Student: The target is a DUF2442 domain-containing protein: MNWKEWDIISQNEQFWTSYEEKGILKAEYIKDYILELWFEDDYDVSIYELDFSPLLIDDDPGSVFLFLKNKEYFKNVKANHALIWDRPNENVSVDIAPECIRYYCEKYGKVIKEKSKKIITVQYK

The starting minibinder is: MDVIEEANEILENSELDEGEKYKQIMRILRTQDLSKEEKKEVAETYQKYREDNGILYFMFFPLFQ

Here is the predicted structure of the unmutated complex.
């Protein structure tokens, strides 16, 4: 789990056209570099735990996310479709696209609540 | 309407929060028949908006460069 995977995936147009407009509803700090993440889904939500430490260790020294190695900053996460942190003392924020976070959650996340399946058959007949 | 004008209307709309602005900009990029140059212009317009508003966005741009 590293940013090189996202560098490859994010250049694939089919990846972007296949993703629905389903963003992050809520992010909750658990411990260390672990977040619990709620995503929009067709009929409910899907919920993952994701450990961000592999992404933070493999980060470029010039990265805008470098400050997140400090857990006091990392735990102050917000969600509004994207995953968002405020940079300390600068009145600026950084964010990560919801498609990126969902990719890592689906591939490496601990599933807390499964992604909903579209129901085709109506049971009231 | 010019795609840059549409993007600016979204970004200037005070009734939309930042999450909704992202969704609508991405909808333009995903659904409209744009040249590679037009996609780059929309992405650059959105990036400038975010910088002007103190939002440092890192993971969006590889798609549209």
């Amino acid at each position: 789990m590293n940013w090189k995977e996202w560098d490859i995936i994010s250049q694939n147009e089919q990846f972007w056209t296949s993703y629905e407009e389903k963003g992050i509803l809520k992010a909750e700090y658990i411990k260390d570099y672990i977040l619990e993440l709620w995503f929009e889904d067709d009929y409910d939500v899907s919920i993952y735990e994701l450990d961000f430490s592999p992404l933070l260790i493999d980060d470029d020294p010039g990265s805008v996310f470098l400050f997140l190695k400090n857990k006091e900053y990392f735990k102050n996460v917000k969600a509004n479709h994207a995953l968002i942190w405020d940079r300390p003392n600068e009145n600026v924020s950084v964010d990560i696209a919801p498609e990126c976070i969902r990719y890592y959650c689906e591939k490496y996340g601990k599933v807390i609540k499964e992604k909903s399946k579209k129901i085709i058959t109506v049971q009231y007949k | 309407m010019d795609v840059i004008e549409e993007a600016n209307e979204i970004l200037e709309n005070s009734e939309l929060d930042e999450g909704e602005k992202y969704k609508q900009i991405m909808r333009i990029l995903r659904t409209q028949d744009l040249s590679k140059e037009e996609k780059k212009e929309v992405a650059e317009t959105y990036q400038k908006y975010r910088e002007d508003n103190g939002i440092l966005y890192f993971m969006f741009f590889p798609l549209f460069q």

Tutor: All structures and outcomes here are computed predictions, and none has been measured.

Student: What happens with glutamate in place of the binder's Pro62?

Tutor: It ranks about level with the start, which remains the template, meaning the best design so far. Proline rests against the target's Ser10 and Gln11, while glutamate finds no steady partner. The binder's Phe58 gains contact with target Ile96, which may offset the loss.

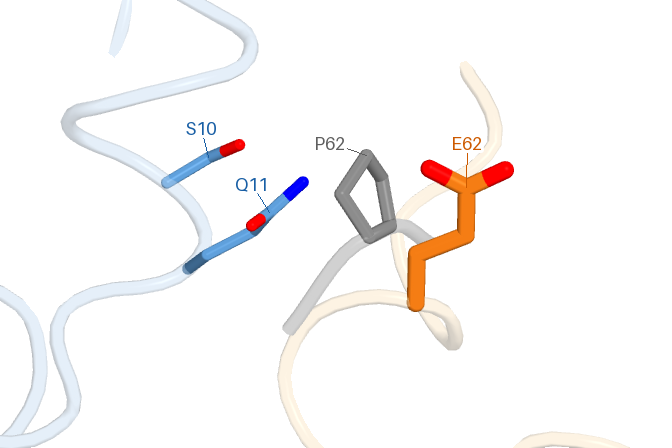
Glutamate in place of Pro62 near target Ser10 and Gln11, with the old side chain gray, the new one orange and the target's residues blue. These views use one predicted model apiece and draw its polar contacts as dashes; only those that persist from model to model count as bonds in the text.

Student: And methionine in place of Phe60?

Tutor: The ranking hardly moves. At this position in the binder's fourth helix, neither side chain keeps a steady hold on the target.

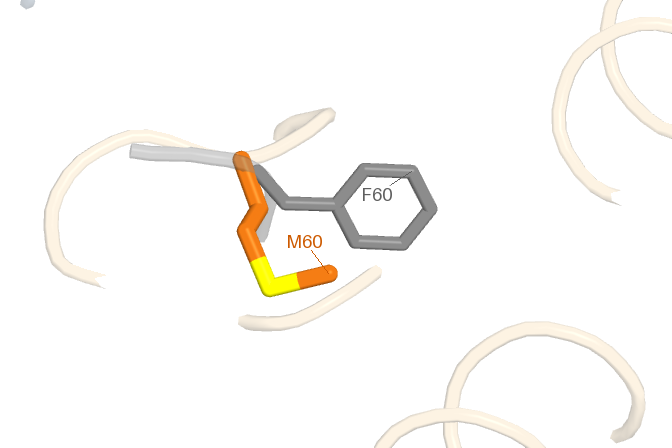
Methionine in place of Phe60, with no target residue close enough to draw.

Student: What about alanine in place of Leu63, in that same helix?

Tutor: It ranks about the same and is not kept. Leucine lies against target Glu13, whereas alanine meets Gln11. Nearby, the binder's Met59 loses its packing with target Trp3 and Trp6, while Phe58 picks up Trp6 and Phe60 reaches the target's Trp16 and Ala97.

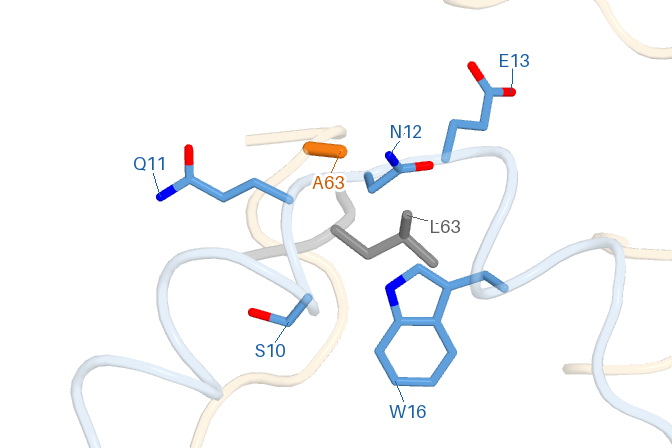
Alanine in place of Leu63, near target Gln11 and Glu13.

Student: How does isoleucine in place of Met59 fare?

Tutor: About as well as the template. This loop methionine touches the target's Trp3, Trp6 and Ile96 and makes a backbone hydrogen bond to Trp6. Isoleucine keeps none of that, but the binder's Phe60 now meets Trp6, so hydrophobic neighbours may be able to cover for one another.

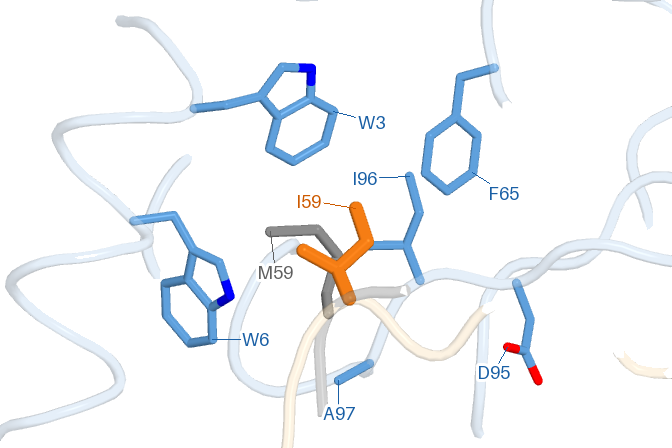
Isoleucine in place of Met59, near target Trp3, Trp6 and Ile96.

Student: And serine in place of Leu63?

Tutor: The rank is essentially unchanged. The small, polar serine gives up leucine's contact with target Glu13 and only grazes Ser10 and Gln11, and binder Met59 slips off target Trp3. Leucine's bulk seems dispensable.

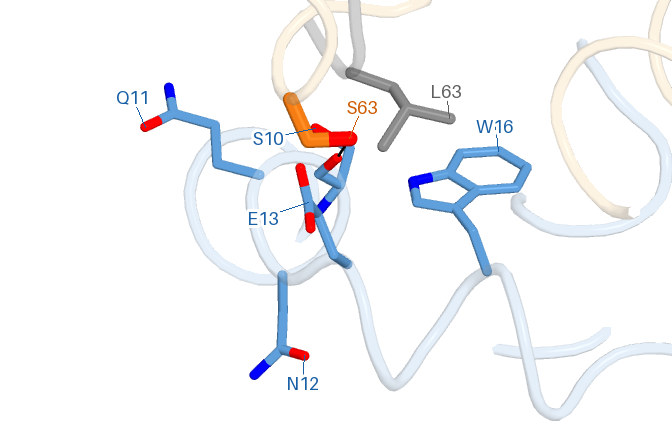
Serine in place of Leu63, near target Ser10, Gln11 and Glu13.

Student: What does phenylalanine in place of Tyr57 do?

Tutor: It leaves the ranking about where it is. Tyrosine, in the binder's strand, only brushes target Asp95, and phenylalanine has no lasting contact. The hydroxyl apparently contributes little.

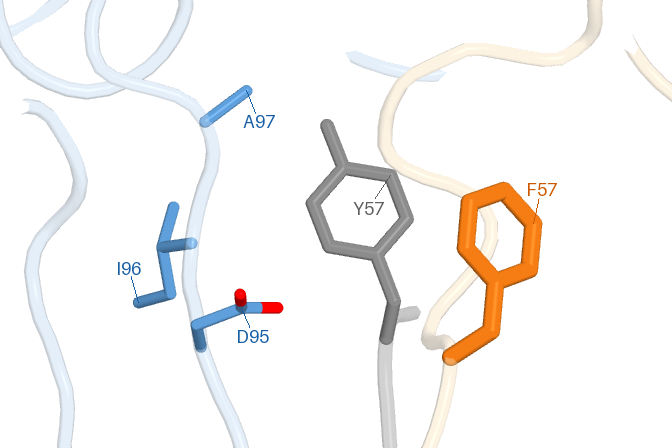
Phenylalanine in place of Tyr57, near target Asp95, Ile96 and Ala97.

Student: What about tyrosine in place of Met59?

Tutor: That design roughly ties with the template. The ring keeps methionine's packing against target Trp3 and Trp6 and reaches Phe65, but the Ile96 contact and the hydrogen bond go. Binder Arg30 also meets target Trp16. An aromatic side chain suits these aromatic neighbours, yet brings no clear gain.

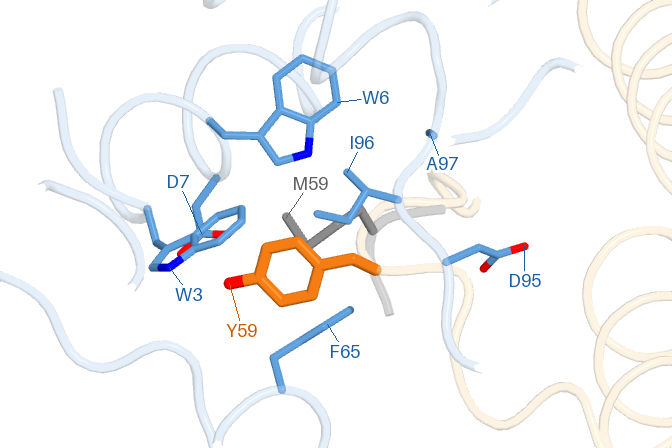
Tyrosine in place of Met59, near target Trp3, Trp6 and Phe65.

Student: And leucine in place of Tyr22, in the binder's second helix?

Tutor: This one ranks lower, so tyrosine stays. Tyrosine fits against the target's His81, Pro98 and Glu99 and hydrogen-bonds to Glu99. Leucine, shorter and without a hydroxyl, keeps only His81. The salt bridge from binder Lys39 to target Glu13 disappears, Arg30 switches its bridge from target Glu99 to Glu21, and Met59 leaves target Trp3. These scattered changes suggest that Tyr22 helps seat the whole binder.

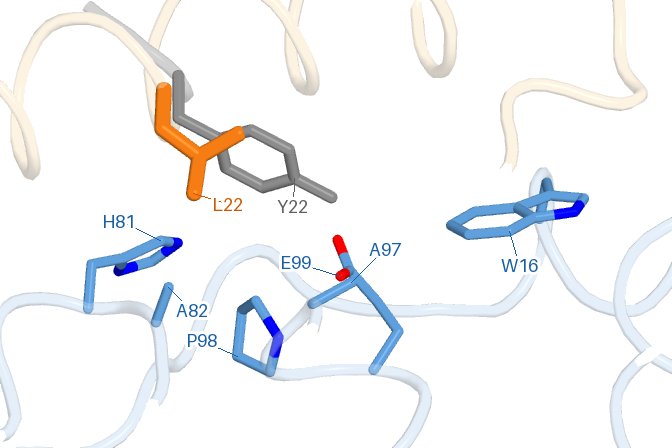
Leucine in place of Tyr22, near target His81, Pro98 and Glu99.

Student: How about lysine in place of Arg30, further along that helix?

Tutor: It ranks on a par with the template. Lysine preserves arginine's salt bridge to target Glu99 and also leans on Trp16, so either positive side chain seems to serve.

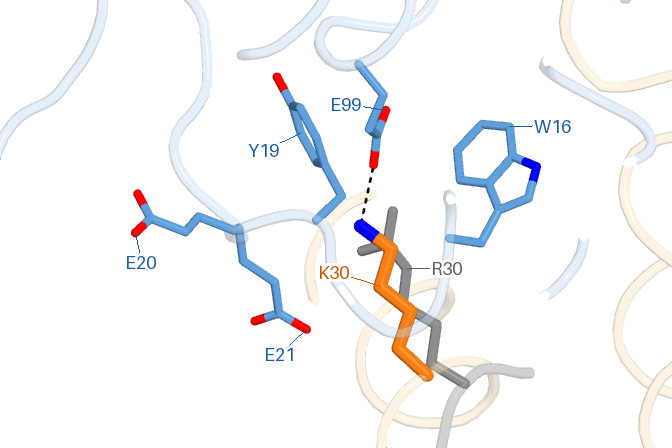
Lysine in place of Arg30, near target Trp16 and Glu99.

Student: What comes of asparagine in place of Gly19?

Tutor: The design ranks far lower and is dropped. Glycine, in the second helix, lightly touches the target's Asn80 and His81. With asparagine, the binder cannot be placed reliably, so there are no new contacts to interpret. A plausible inference is that the helix passes too close to the target here to fit that side chain.

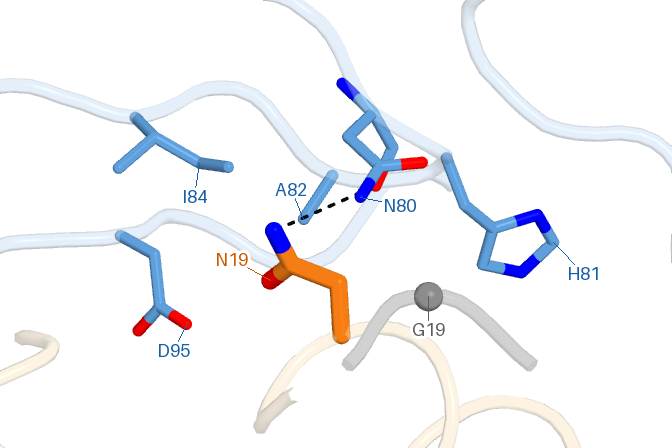
Asparagine in place of Gly19, near target Asn80, His81 and Ala82.

Student: And glycine in place of Tyr57?

Tutor: It ranks higher and becomes the template. Tyrosine only brushes target Asp95, and glycine just skims Asp95 and Phe65, so the explanation probably lies with its neighbours. Binder Leu56 gains target Val64, and Phe58 takes over the packing with Trp3 and Trp6 from Met59. Since phenylalanine at 57 makes no difference, removing the ring or freeing the backbone may be what lets the strand settle.

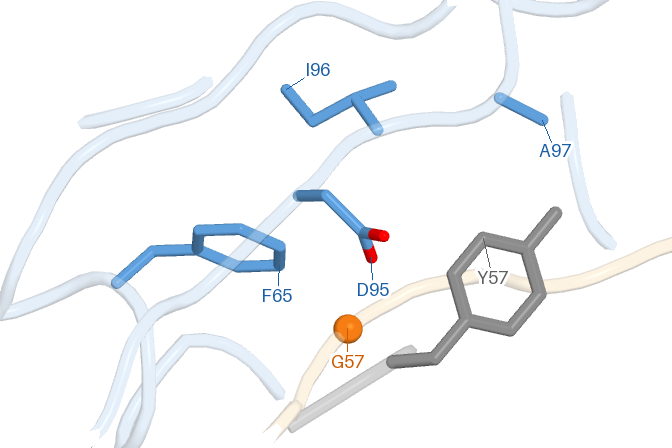
Glycine in place of Tyr57, near target Phe65 and Asp95.

Student: On that template, what does serine in place of Phe58 do?

Tutor: It ranks about the same, and phenylalanine stays. The ring sits against target Trp3, Trp6 and Phe65, while the backbone hydrogen-bonds to that of Asp95. Serine still touches Trp3 and Phe65, hydrogen-bonds to Trp6, and pairs its backbone with both Asp95 and Ala97. The added hydrogen bonds may make up for the lost ring.

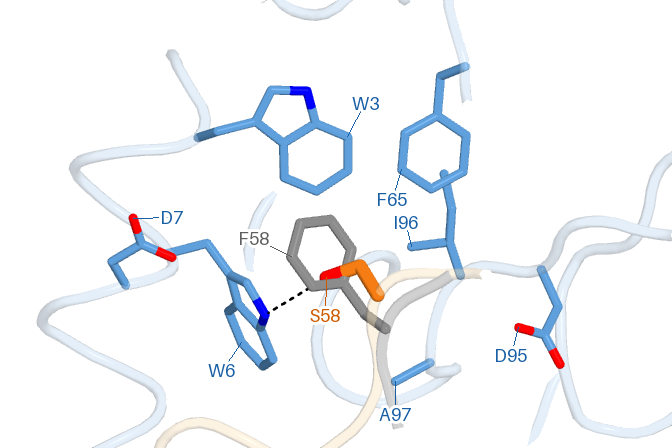
Serine in place of Phe58, near target Trp3, Trp6, Phe65, Asp95 and Ala97.

Student: What about proline in place of Arg50, in the third helix?

Tutor: That swap ranks lower and is left behind. Arginine forms a salt bridge with target Asp95, while proline has no steady contact. Binder Phe58 also loses target Trp6, although Tyr22 gains Ala97. The missing charge could be responsible, as could proline's tendency to disrupt helices, and this design cannot separate the two.

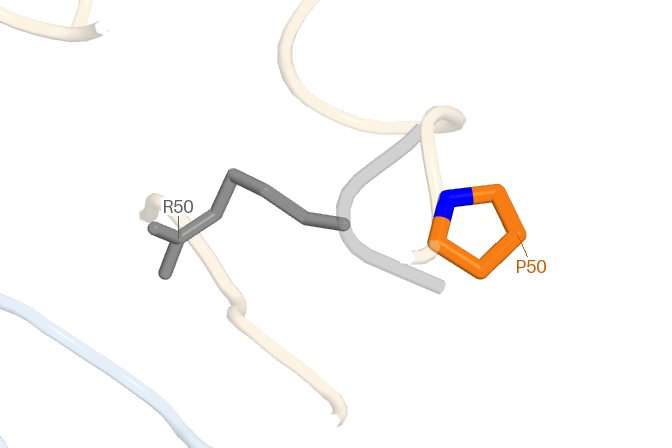
Proline in place of Arg50, with the old binder laid onto the new pose and no target residue close enough to draw.

Student: And tyrosine in place of Ile55?

Tutor: There is no real change in rank. Isoleucine, in the strand, grazes target Ser93 and Asp95. Tyrosine makes fuller contact with Ser93, but a small polar residue probably offers a large ring little surface to bury.

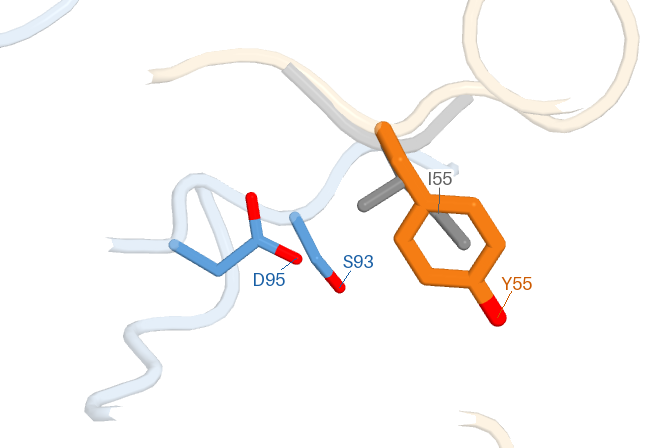
Tyrosine in place of Ile55, near target Ser93 and Asp95.

Student: How does valine in place of Met59 do?

Tutor: It comes out about even, so the template stands. Methionine now only skims target Ala97, and valine likewise skims Asp95. Binder Phe60 gains contact with target Ser10, without evident benefit.

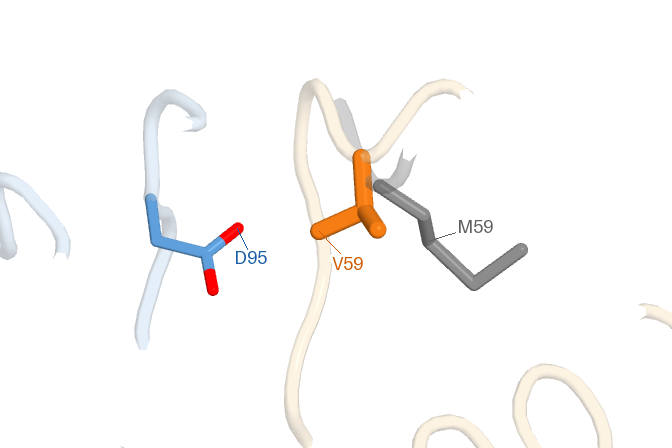
Valine in place of Met59, near target Asp95.

Student: What about alanine in place of Leu63, now with Gly57 present?

Tutor: Here it ranks higher and is carried forward. In this template leucine has no steady target contact. Alanine nestles against the target's Gln11 and Glu13, and its backbone hydrogen-bonds to that of Ser10. Binder Phe64 also reaches Glu13, while Arg30 meets target Thr17 and hydrogen-bonds to the backbone of Tyr19. The same swap is neutral alongside Tyr57, so the benefit appears to depend on Gly57, perhaps because the resettled strand lets a small residue bring the fourth helix closer.

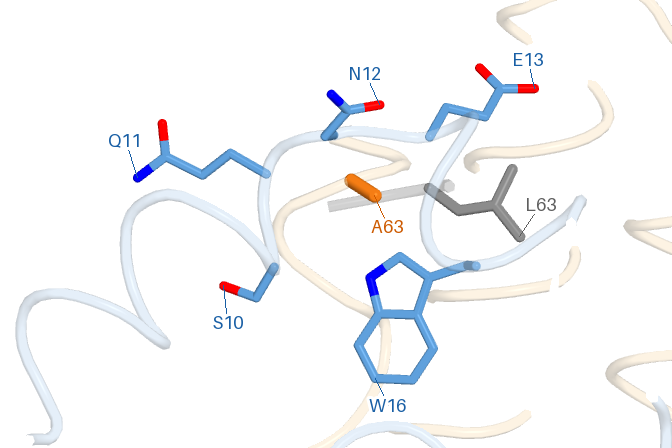
Alanine in place of Leu63, near target Ser10, Gln11 and Glu13, with the old binder laid onto the new pose.

Student: And tyrosine in place of Lys23?

Tutor: The design ranks higher and takes over as the template. Lysine, in the second helix, lies against target His81. Tyrosine keeps that contact and adds both packing and a hydrogen bond with target Glu20. Binder Arg30 now rests against Tyr19 and Glu20 but loses its hydrogen bond to Tyr19, and binder Arg27 loses its salt bridge to target Glu21. A broad ring with a polar tip seems to outweigh those losses.

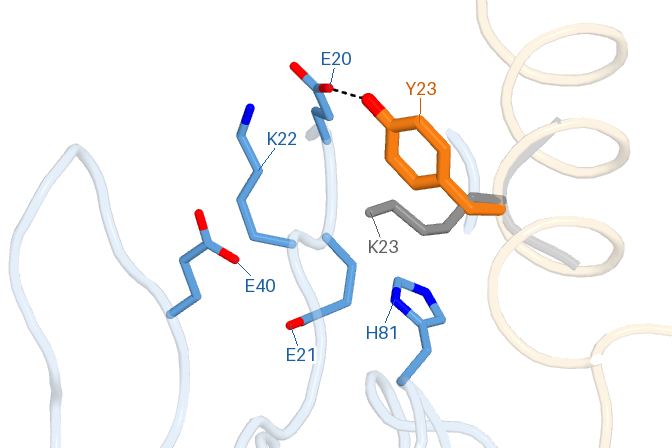
Tyrosine in place of Lys23, near target Glu20, Glu21 and His81.

Student: Which design is best overall?

Tutor: The one combining glycine in place of Tyr57, alanine in place of Leu63 and tyrosine in place of Lys23. It ranks far higher than the start, and its interface is predicted with confidence.

Its sequence is: MDVIEEANEILENSELDEGEKYYQIMRILRTQDLSKEEKKEVAETYQKYREDNGILGFMFFPAFQ

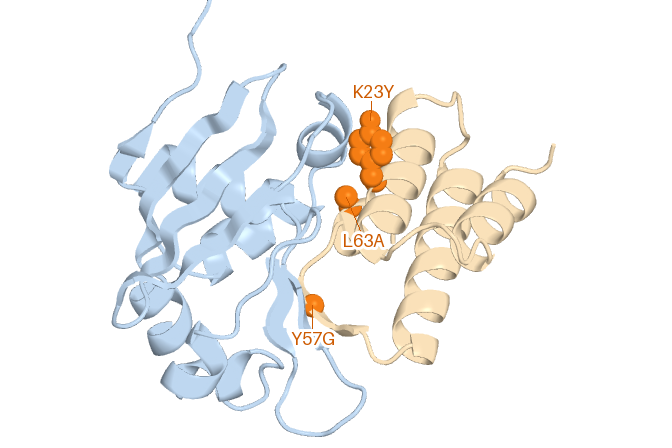
The whole final complex, with the target pale blue, the binder pale orange and the side chains that differ from the start as orange spheres.

Student: So what does this target want from a binder?

Tutor: The predictions favor a strand that pairs with the target's own. The backbones of binder Gly54, Leu56 and Phe58 hydrogen-bond along target Ser93, Asp95 and Ala97. Leu56 covers the target's Val64 and Val92, and Phe58 meets its aromatic patch of Trp3, Trp6 and Phe65, although serine serves about as well there. Glycine is preferred to an aromatic ring at 57, and once it is present, alanine is preferred to leucine at 63, beside target Ser10, Gln11 and Glu13.

On the binder's second helix, they favor tyrosines at 22 and 23, which both touch target His81 and hydrogen-bond to Glu99 and Glu20 respectively. Positive side chains complement the target's acids, with binder Lys39 bridging to Glu13 and Arg50 to Asp95.

The swaps to avoid are leucine at 22, proline at 50 and above all asparagine at 19, where glycine seems to leave needed room. Those tried at 30, 55, 59, 60 and 62 matter little, though position 63 shows that a neutral swap can become useful after a change nearby.